Designing a Minibinder Against a BLUF Domain-Containing Protein

The target is a BLUF domain-containing protein from Alphaproteobacteria.

Target sequence: MLCRLLYVSRISDAAAANLPHAMEEILVVSARRNTPDAVTGLLLADGASFVQVLEGPDARVIACYERILQDQRHHDIRLRSLASIDERSFPRWSMCGLTLSDLEDKLLAASDIAFELREADPGALLQHLEGLAARHARQLDAAHAKLVAASSSSGRASPTV

Starting binder sequence: GTARWTDDGVDVDMEYDDLEVNILLPRVDPEAATRVAFKAWALLKDKYANGTFVIEVEYREPQ

A model of the two together, with the target as the first chain:
């Protein structure tokens, strides 16, 4: 059964101290693990919180989330929704990431966004993630191709998964 | 509809209609919350095999 999982969490102090590095580590591992499992999604970081959507076969998405619960780069992890779906909203990336401050320059203060994102209605949060993915699709495609190359010993880049 | 139960020491309140289930949990560790939500998923998956459904999870405010 195809499913979508949405969660929010608080970024650990250690990870927040060098967030670009922490994001890179998470994304490389995620892309490598998610590709064979047909799991796709998007990870959003706003400086204080992670928000992540996972889509794929329910057994694989569940196993992925159980590993995410063990990751020490975040805490206070809250499952927000789990839905059966007919088609994916984030089909293009085995995992890709956005840091909200880099994309939304001063439009939304990071601390205000972090508070609102953790308390936001799951449907509204999903629509927000869908909008970000659509607006930045070309950037996410390019970043994903680099992640797949970095996570593979072959060195071959693939713009789609 | 509504339902209440205790699952492995976690008090669960559930509200549901045709296609949407809202689970209200105390603030518990992530593994306990996950067990409750994934049990609900397994049950609903069997009932709604030919349709779509949503489980949303809310967390109780401290008193």
């Amino acid at each position: 059964m195809l499913c979508r999982l949405l969660y929010v969490s608080r970024i650990s102090d250690a990870a927040a101290a060098n967030l670009p590095h922490a994001m890179e580590e998470i994304l490389v591992v995620s892309a490598r693990r998610n590709t064979p499992d047909a799991v796709t999604g998007l990870l959003l970081a706003d400086g204080a919180s992670f928000v992540q959507v996972l889509e794929g076969p329910d057994a694989r998405v569940i196993a992925c989330y159980e590993r995410i619960l063990q990751d020490q780069r975040h805490h206070d992890i809250r499952l927000r929704s789990l839905a059966s779906i007919d088609e994916r909203s984030f089909p293009r990336w085995s995992m890709c990431g956005l840091t909200l401050s880099d994309l939304e320059d001063k439009l939304l203060a990071a601390s205000d966004i972090a508070f609102e994102l953790r308390e936001a209605d799951p449907g509204a949060l999903l629509q927000h993630l869908e909008g970000l993915a659509a607006r930045h699709a070309r950037q996410l495609d390019a970043a994903h191709a680099k992640l797949v190359a970095a996570s593979s010993s072959s060195g071959r880049a693939s713009p789609t998964v | 509809g509504t339902a209440r139960w205790t699952d492995d020491g976690v008090d669960v309140d559930m509200e549901y209609d045709d296609l949407e289930v809202n689970i209200l949990l105390p603030r518990v560790d992530p593994e306990a919350a996950t067990r409750v939500a994934f049990k609900a998923w397994a049950l609903l998956k069997d009932k709604y095999a030919n349709g779509t459904f949503v489980i949303e999870v809310e967390y109780r405010e401290p008193q």

None of these binders has been made or assayed, and all structures and binding effects are computed predictions.

1. The first round makes F53L/V57I in the binder's fourth strand, where Phe53 rests against target Met1 and Ser84, and Val57 against target Leu79. The pair is expected to enhance affinity and becomes the baseline. Leu53 gives up the ring's packing but keeps the backbone hydrogen bonds to Ser84, while Ile57 stays on Leu79 and adds a hydrogen bond with target Arg80. The binder and target strands may pair more comfortably, though neither change can be credited alone.

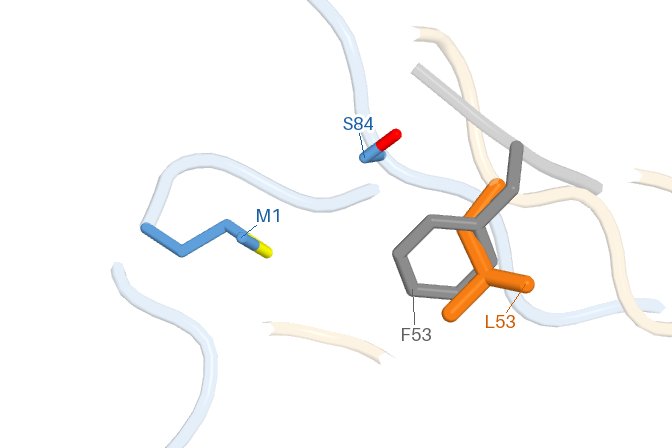
F53L is shown near target Met1 and Ser84, with the old side chain in gray, the new one in orange and target residues in blue. Dashes in these pictures mark polar contacts in a single prediction; the text follows the consensus of the predictions, so the two can differ.

2. F38R/Y59W replaces Phe38, which reaches from the binder's helix to target Leu5, Ile62, Tyr65 and Leu82, and strand residue Tyr59, which touches target Arg78 and hydrogen-bonds to the Leu79 backbone. By the model, this variant is less likely to bind. Arg38 keeps Ile62 and forms a salt bridge with target Glu66; Trp59 packs along target Arg78 to Arg80 without the hydrogen bond. Losing that bond or putting a charge in a nonpolar pocket could explain the decline.

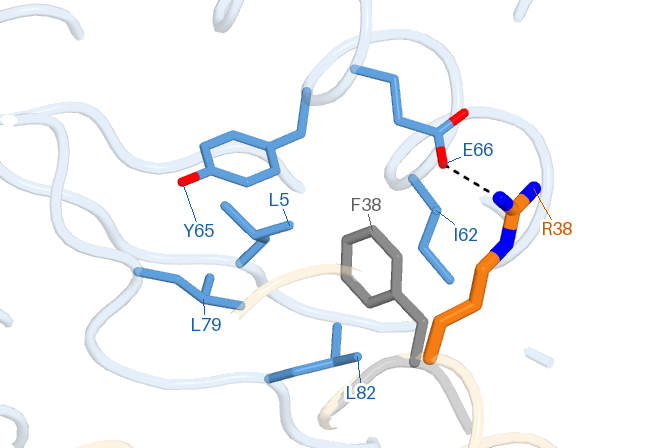
F38R is shown among target Leu5, Ile62, Tyr65, Glu66 and Leu82.

3. A37L enlarges a binder helix residue that only grazes target Leu79. The result is inferior by the score. Leu37 packs against target Leu79 and Leu82, but binder Val28 loses its contacts and Ile57 loses its added hydrogen bond. The extra bulk probably shifts the binder out of its earlier fit.

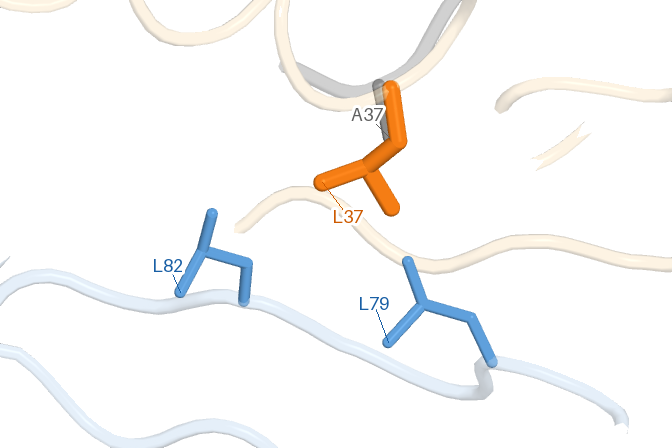
A37L is shown beside target Leu79 and Leu82.

4. Next comes P30S/T34I/T52R. On the binder's helix, Pro30 touches target Ile77 and Thr34 touches target Tyr65; on the fourth strand, Thr52 brushes target Ser84. Together the changes are expected to reduce affinity. Ser30 hydrogen-bonds to the Ile77 backbone, Ile34 extends to target Leu69 and Leu79, and Arg52 remains at the margin. Proline often stabilizes the start of a helix, so its removal may be the cost.

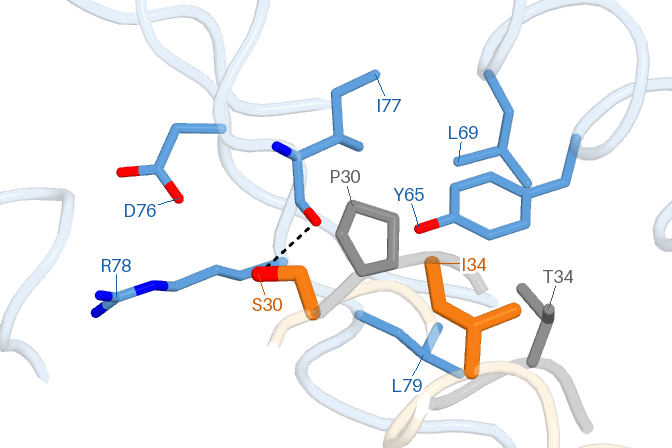
T34I and P30S are shown near target Tyr65, Leu69, Ile77 and Leu79.

5. V21A/T34I/T52R again replaces the binder threonines beside target Tyr65 and Ser84, and trims Val21, a third-strand residue with no lasting target contact. This design is superior by the score and is the new baseline. Ile34 lies against target Tyr65, Leu69 and Leu79, a patch well suited to a nonpolar side chain, and Arg52 hydrogen-bonds to the Ser84 backbone. The contrast with round 4 suggests that P30S hurts, V21A helps, or both.

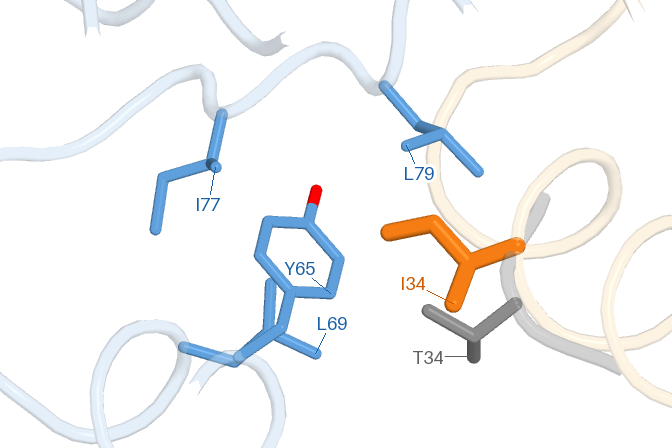
T34I is shown with target Tyr65, Leu69 and Leu79.

6. I34K/I55L changes binder Ile34, on that same patch, and Ile55, whose backbone pairs with target Leu82. The model makes this variant less likely to bind. Lys34 gains a salt bridge with target Glu66 but loses Leu79, while Leu55 preserves the backbone pairing. The salt bridge may not repay placing a charge beside nonpolar residues, although I55L could also contribute.

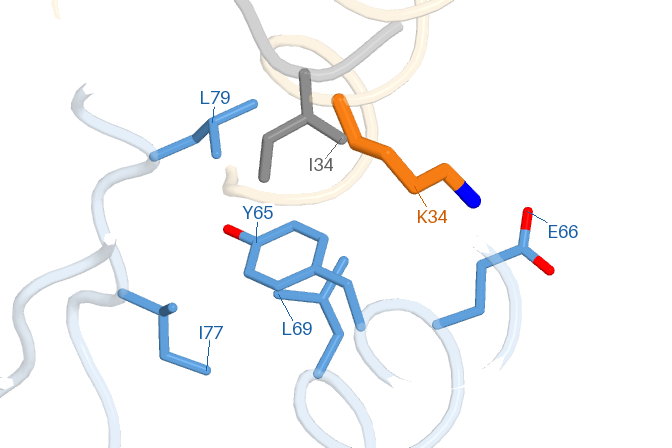
I34K is shown near target Tyr65, Glu66, Leu69 and Leu79.

7. I57E puts an acid in place of binder Ile57, which packs against target Leu79 and Arg80 and pairs with the Arg80 backbone. It is expected to reduce affinity sharply. The binder can no longer be placed with confidence, so new contacts cannot be read. Despite the nearby arginine, burying a carboxylate against Leu79 is probably too costly.

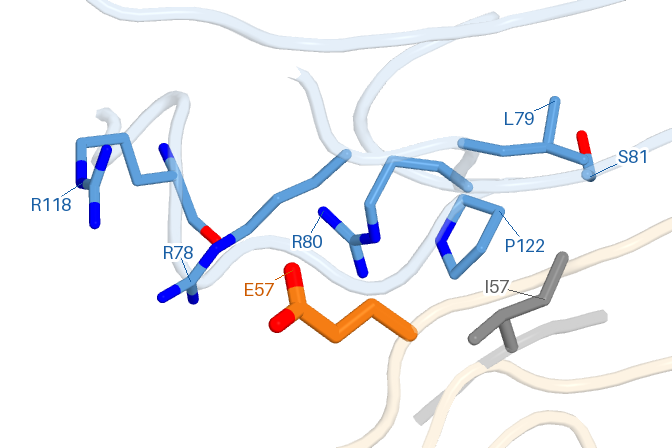
I57E is shown near target Leu79 and Arg80, with the variant overlaid on the baseline pose.

8. F38N/Y48N/P62A removes the binder's ring from the pocket at target Leu5, Ile62, Tyr65 and Leu82. It also replaces helix residue Tyr48 and loop residue Pro62, which only skim target Met1 and Glu119, respectively. By the score, the variant is far inferior. Asn38 scarcely reaches Ile62, and the other new residues make no stable contact. An emptied pocket is a plausible cause, but the loss cannot be assigned to one change.

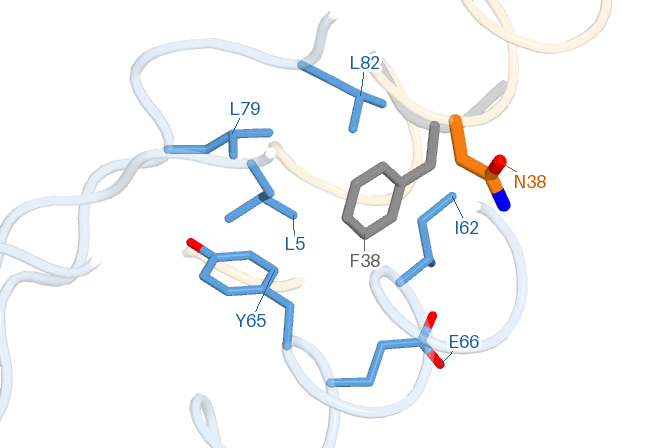
F38N is shown among target Leu5, Ile62, Tyr65 and Leu82.

9. F38Y adds a hydroxyl to the binder's ring in that pocket. Expected affinity is essentially unchanged, and the baseline keeps phenylalanine. Tyr38 retains target Ile62 and trades the other contacts for packing and a hydrogen bond with target Glu66. The new bond may offset the lost packing.

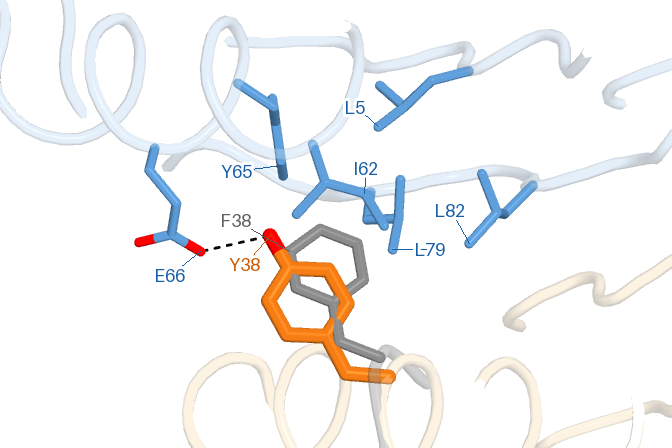
F38Y is shown with target Ile62, Tyr65, Glu66 and Leu82.

10. Y48E/P62V alters the two binder residues that lightly touch target Met1 and Glu119. The design is much less likely to bind, by the model. Neither replacement holds a target contact, binder Ile57 stops packing on target Arg80, and binder Tyr59 stops packing on target Leu79. These small shifts do not readily explain so large a drop.

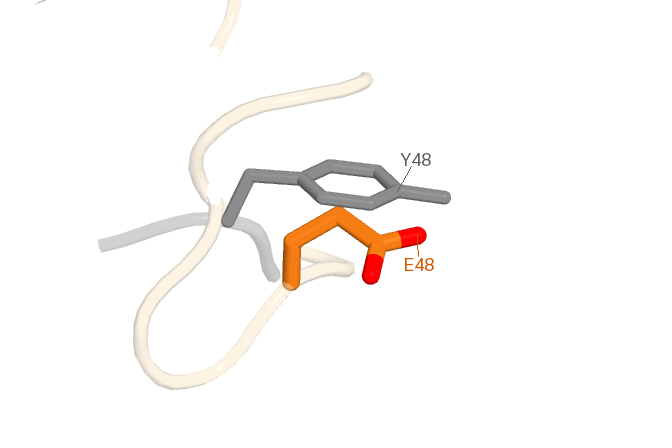
Y48E is shown with no target residue close enough to draw.

11. In K45V/Y48F/L53F, the binder gives up Lys45, which forms a salt bridge with target Asp58, along with Tyr48 near target Met1 and Leu53, paired with target Ser84. A large reduction in affinity is expected. Val45 touches Met1, Phe48 has no stable contact, and Phe53 packs on Ser84. Binder Arg52 gains a salt bridge with target Asp86, but binder Phe38 slips off target Leu5 and Tyr65. Losing the Asp58 bridge may matter, though the other changes are suspects too.

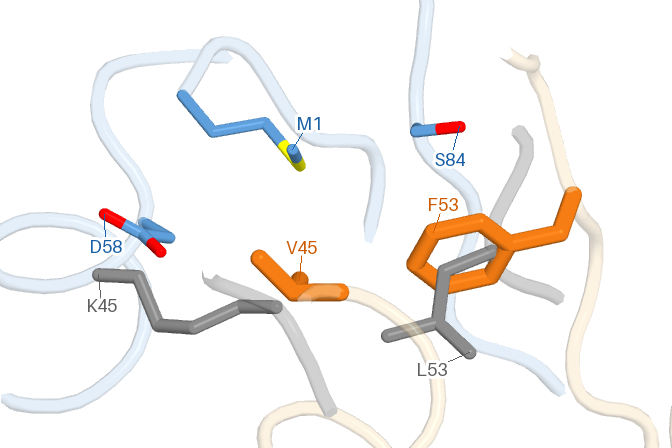
L53F and K45V are shown near target Met1, Asp58 and Ser84.

12. T2S changes a residue in the binder's first strand that has no regular contact with the target. The variant is about level by the score and is not kept. Ser2 makes no contact either, as befits a conservative swap away from the interface.

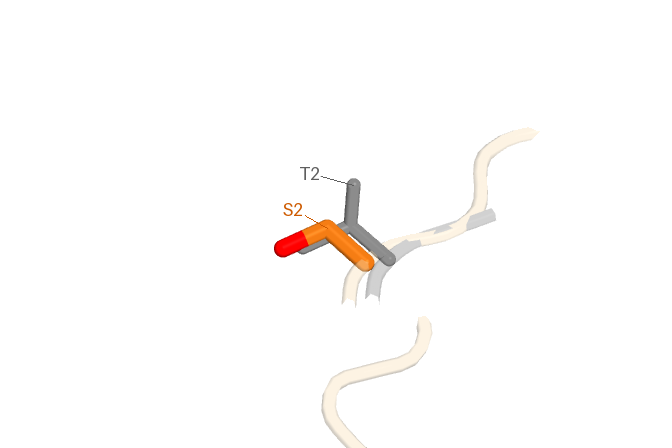
T2S is shown with no target residue in drawing range.

13. Y48E now stands alone, replacing the binder tyrosine that brushes target Met1. By the model, the binder becomes far less likely to bind. Glu48 has no lasting target contact, and the interface offers no clear explanation. This change could account for round 10 by itself. Since even phenylalanine appears here in a much poorer variant, the whole tyrosine, hydroxyl included, may support the binder's own fold.

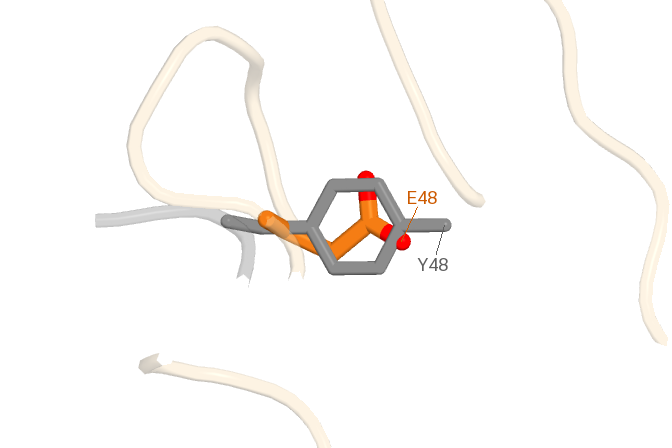
Y48E is shown without any nearby target residue.

14. R27A shortens a residue in the binder's third strand that holds no steady target contact in the baseline. The change is expected to enhance affinity and is carried forward. Ala27 makes no contact either. However, Arg27 approaches target Arg78 in the starting design and several variants, so removing it plausibly relieves repulsion between positive charges.

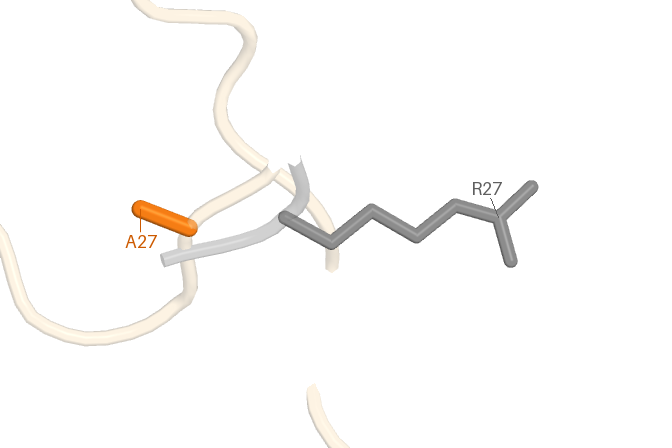
R27A is shown with no target residue near enough to include.

15. F38I/I55T places beta-branched residues at binder Phe38, in the pocket around target Ile62, and at Ile55, which pairs with target Leu82. The outcome is greatly inferior by the score. No reliable binding arrangement emerges. Isoleucine may fill the pocket poorly, and polar threonine may unsettle the strand's packing; the effects cannot be separated.

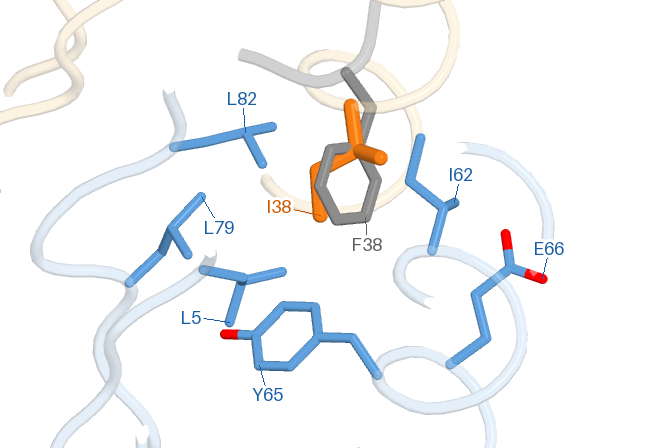
F38I is shown with target Leu5, Ile62, Tyr65 and Leu82.

16. F38W/L53I enlarges the binder's pocket ring and replaces Leu53, opposite target Ser84. This pair is expected to reduce affinity greatly. Trp38 touches target Asp58 and Ile62, leaving Leu5, Tyr65 and Leu82. Ile53 keeps its backbone bonds and touches target Met1, while binder Arg52 loses its hydrogen bond. Tryptophan may be too large, and it lacks tyrosine's compensating bond to target Glu66, but L53I is not tested separately.

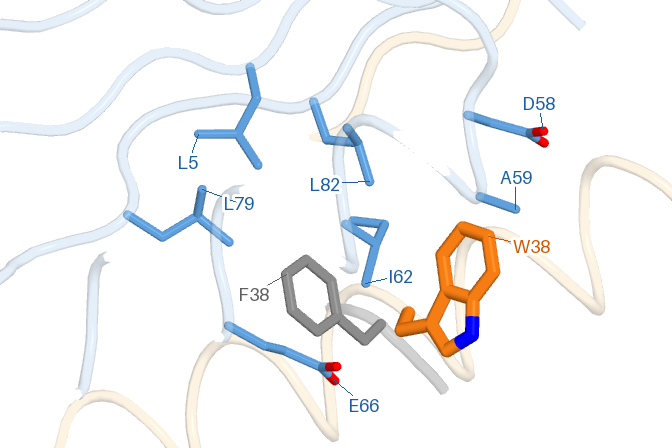
F38W is shown among target Leu5, Asp58, Ile62 and Leu82.

17. I55V shortens the binder residue whose backbone pairs with target Leu82. The design is about as likely to bind, by the model, and the baseline stands. Val55 keeps the pairing, probably because either nonpolar, beta-branched residue suits the strand.

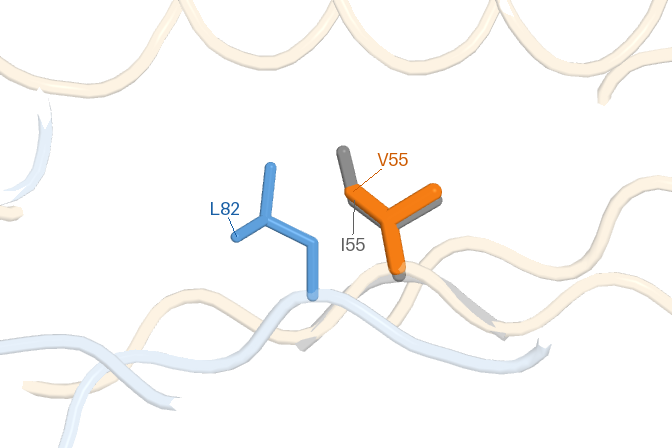
I55V is shown beside target Leu82.

18. I57V restores the starting residue where binder Ile57 meets target Leu79 and Arg80. Expected affinity hardly moves, so isoleucine stays. Val57 loses packing on Arg80 but keeps Leu79 and the backbone pairing, which appear sufficient. This hints that the gain in round 1 owes more to F53L.

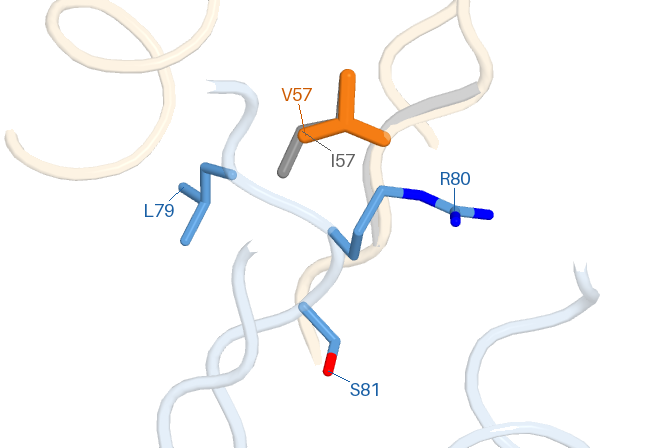
I57V is shown along target Leu79, Arg80 and Ser81.

19. I57Y brings a ring to the same binder position, against target Leu79 and Arg80. By the score, it is far inferior. Tyr57 spreads along target Leu79 to Leu82, but binder Ile34 loses Leu79 and binder Tyr59 loses Arg80. The ring probably crowds its neighbors, and with rounds 7 and 18 this points to a site for compact, nonpolar side chains.

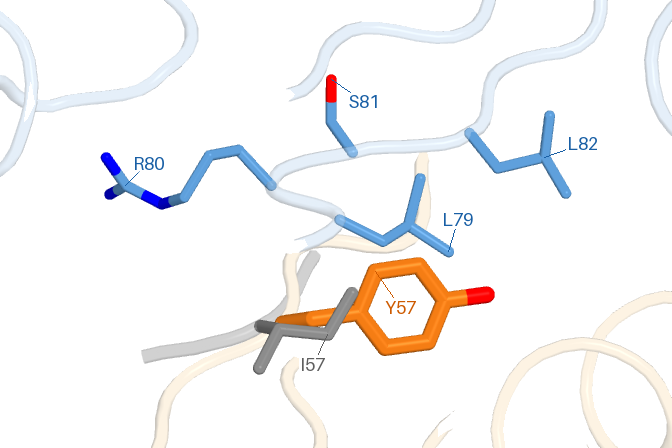
I57Y is shown along target Leu79, Arg80, Ser81 and Leu82.

The best design is the baseline from round 14, carrying V21A/R27A/T34I/T52R/F53L/V57I. By the model, it is far more likely to bind than the starting design, and its interface is predicted with confidence.

Final binder sequence: GTARWTDDGVDVDMEYDDLEANILLPAVDPEAAIRVAFKAWALLKDKYANGRLVIEIEYREPQ

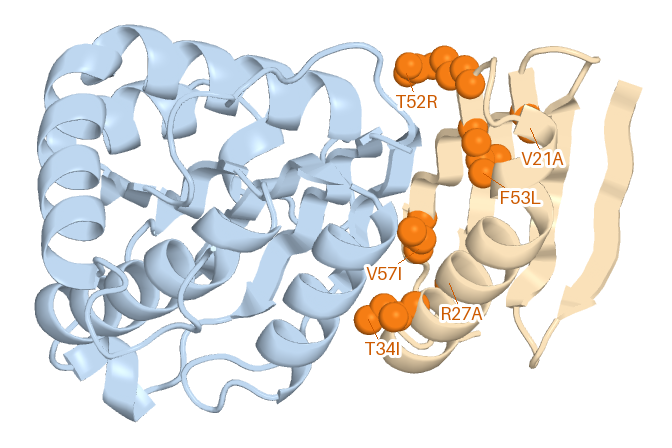
The final complex is shown with the target in pale blue, the binder in pale orange and side chains that differ from the start as orange spheres.

For this target, the predictions favor a binder strand paired with the target backbone at Arg80, Leu82 and Ser84. That strand does well with leucine at 53 and isoleucine or valine at 55 and 57. The best design also uses Arg52 and Tyr59 to hydrogen-bond to the target backbone at either end, and Val54 to cover target Ala83.

On the binder's helix, the predictions favor phenylalanine or tyrosine at 38, against target Ile62, and a nonpolar residue such as Ile34 over target Tyr65, Leu69 and Leu79. Binder Trp41, never varied, covers target Met1, Cys3 and Leu82 to Ser84, and joins Lys45 in engaging target Asp58. Tyr48 is worth keeping despite its slight contact, and Pro30 may be too.

The predictions argue against extra bulk at binder position 37, an acid or a large ring at 57, an acid at 48, and arginine at 27, near target Arg78. Variants that bring a positive charge to 34 or 38 also fare worse, even with a salt bridge to target Glu66. An added contact seems useful only when the existing fit survives it.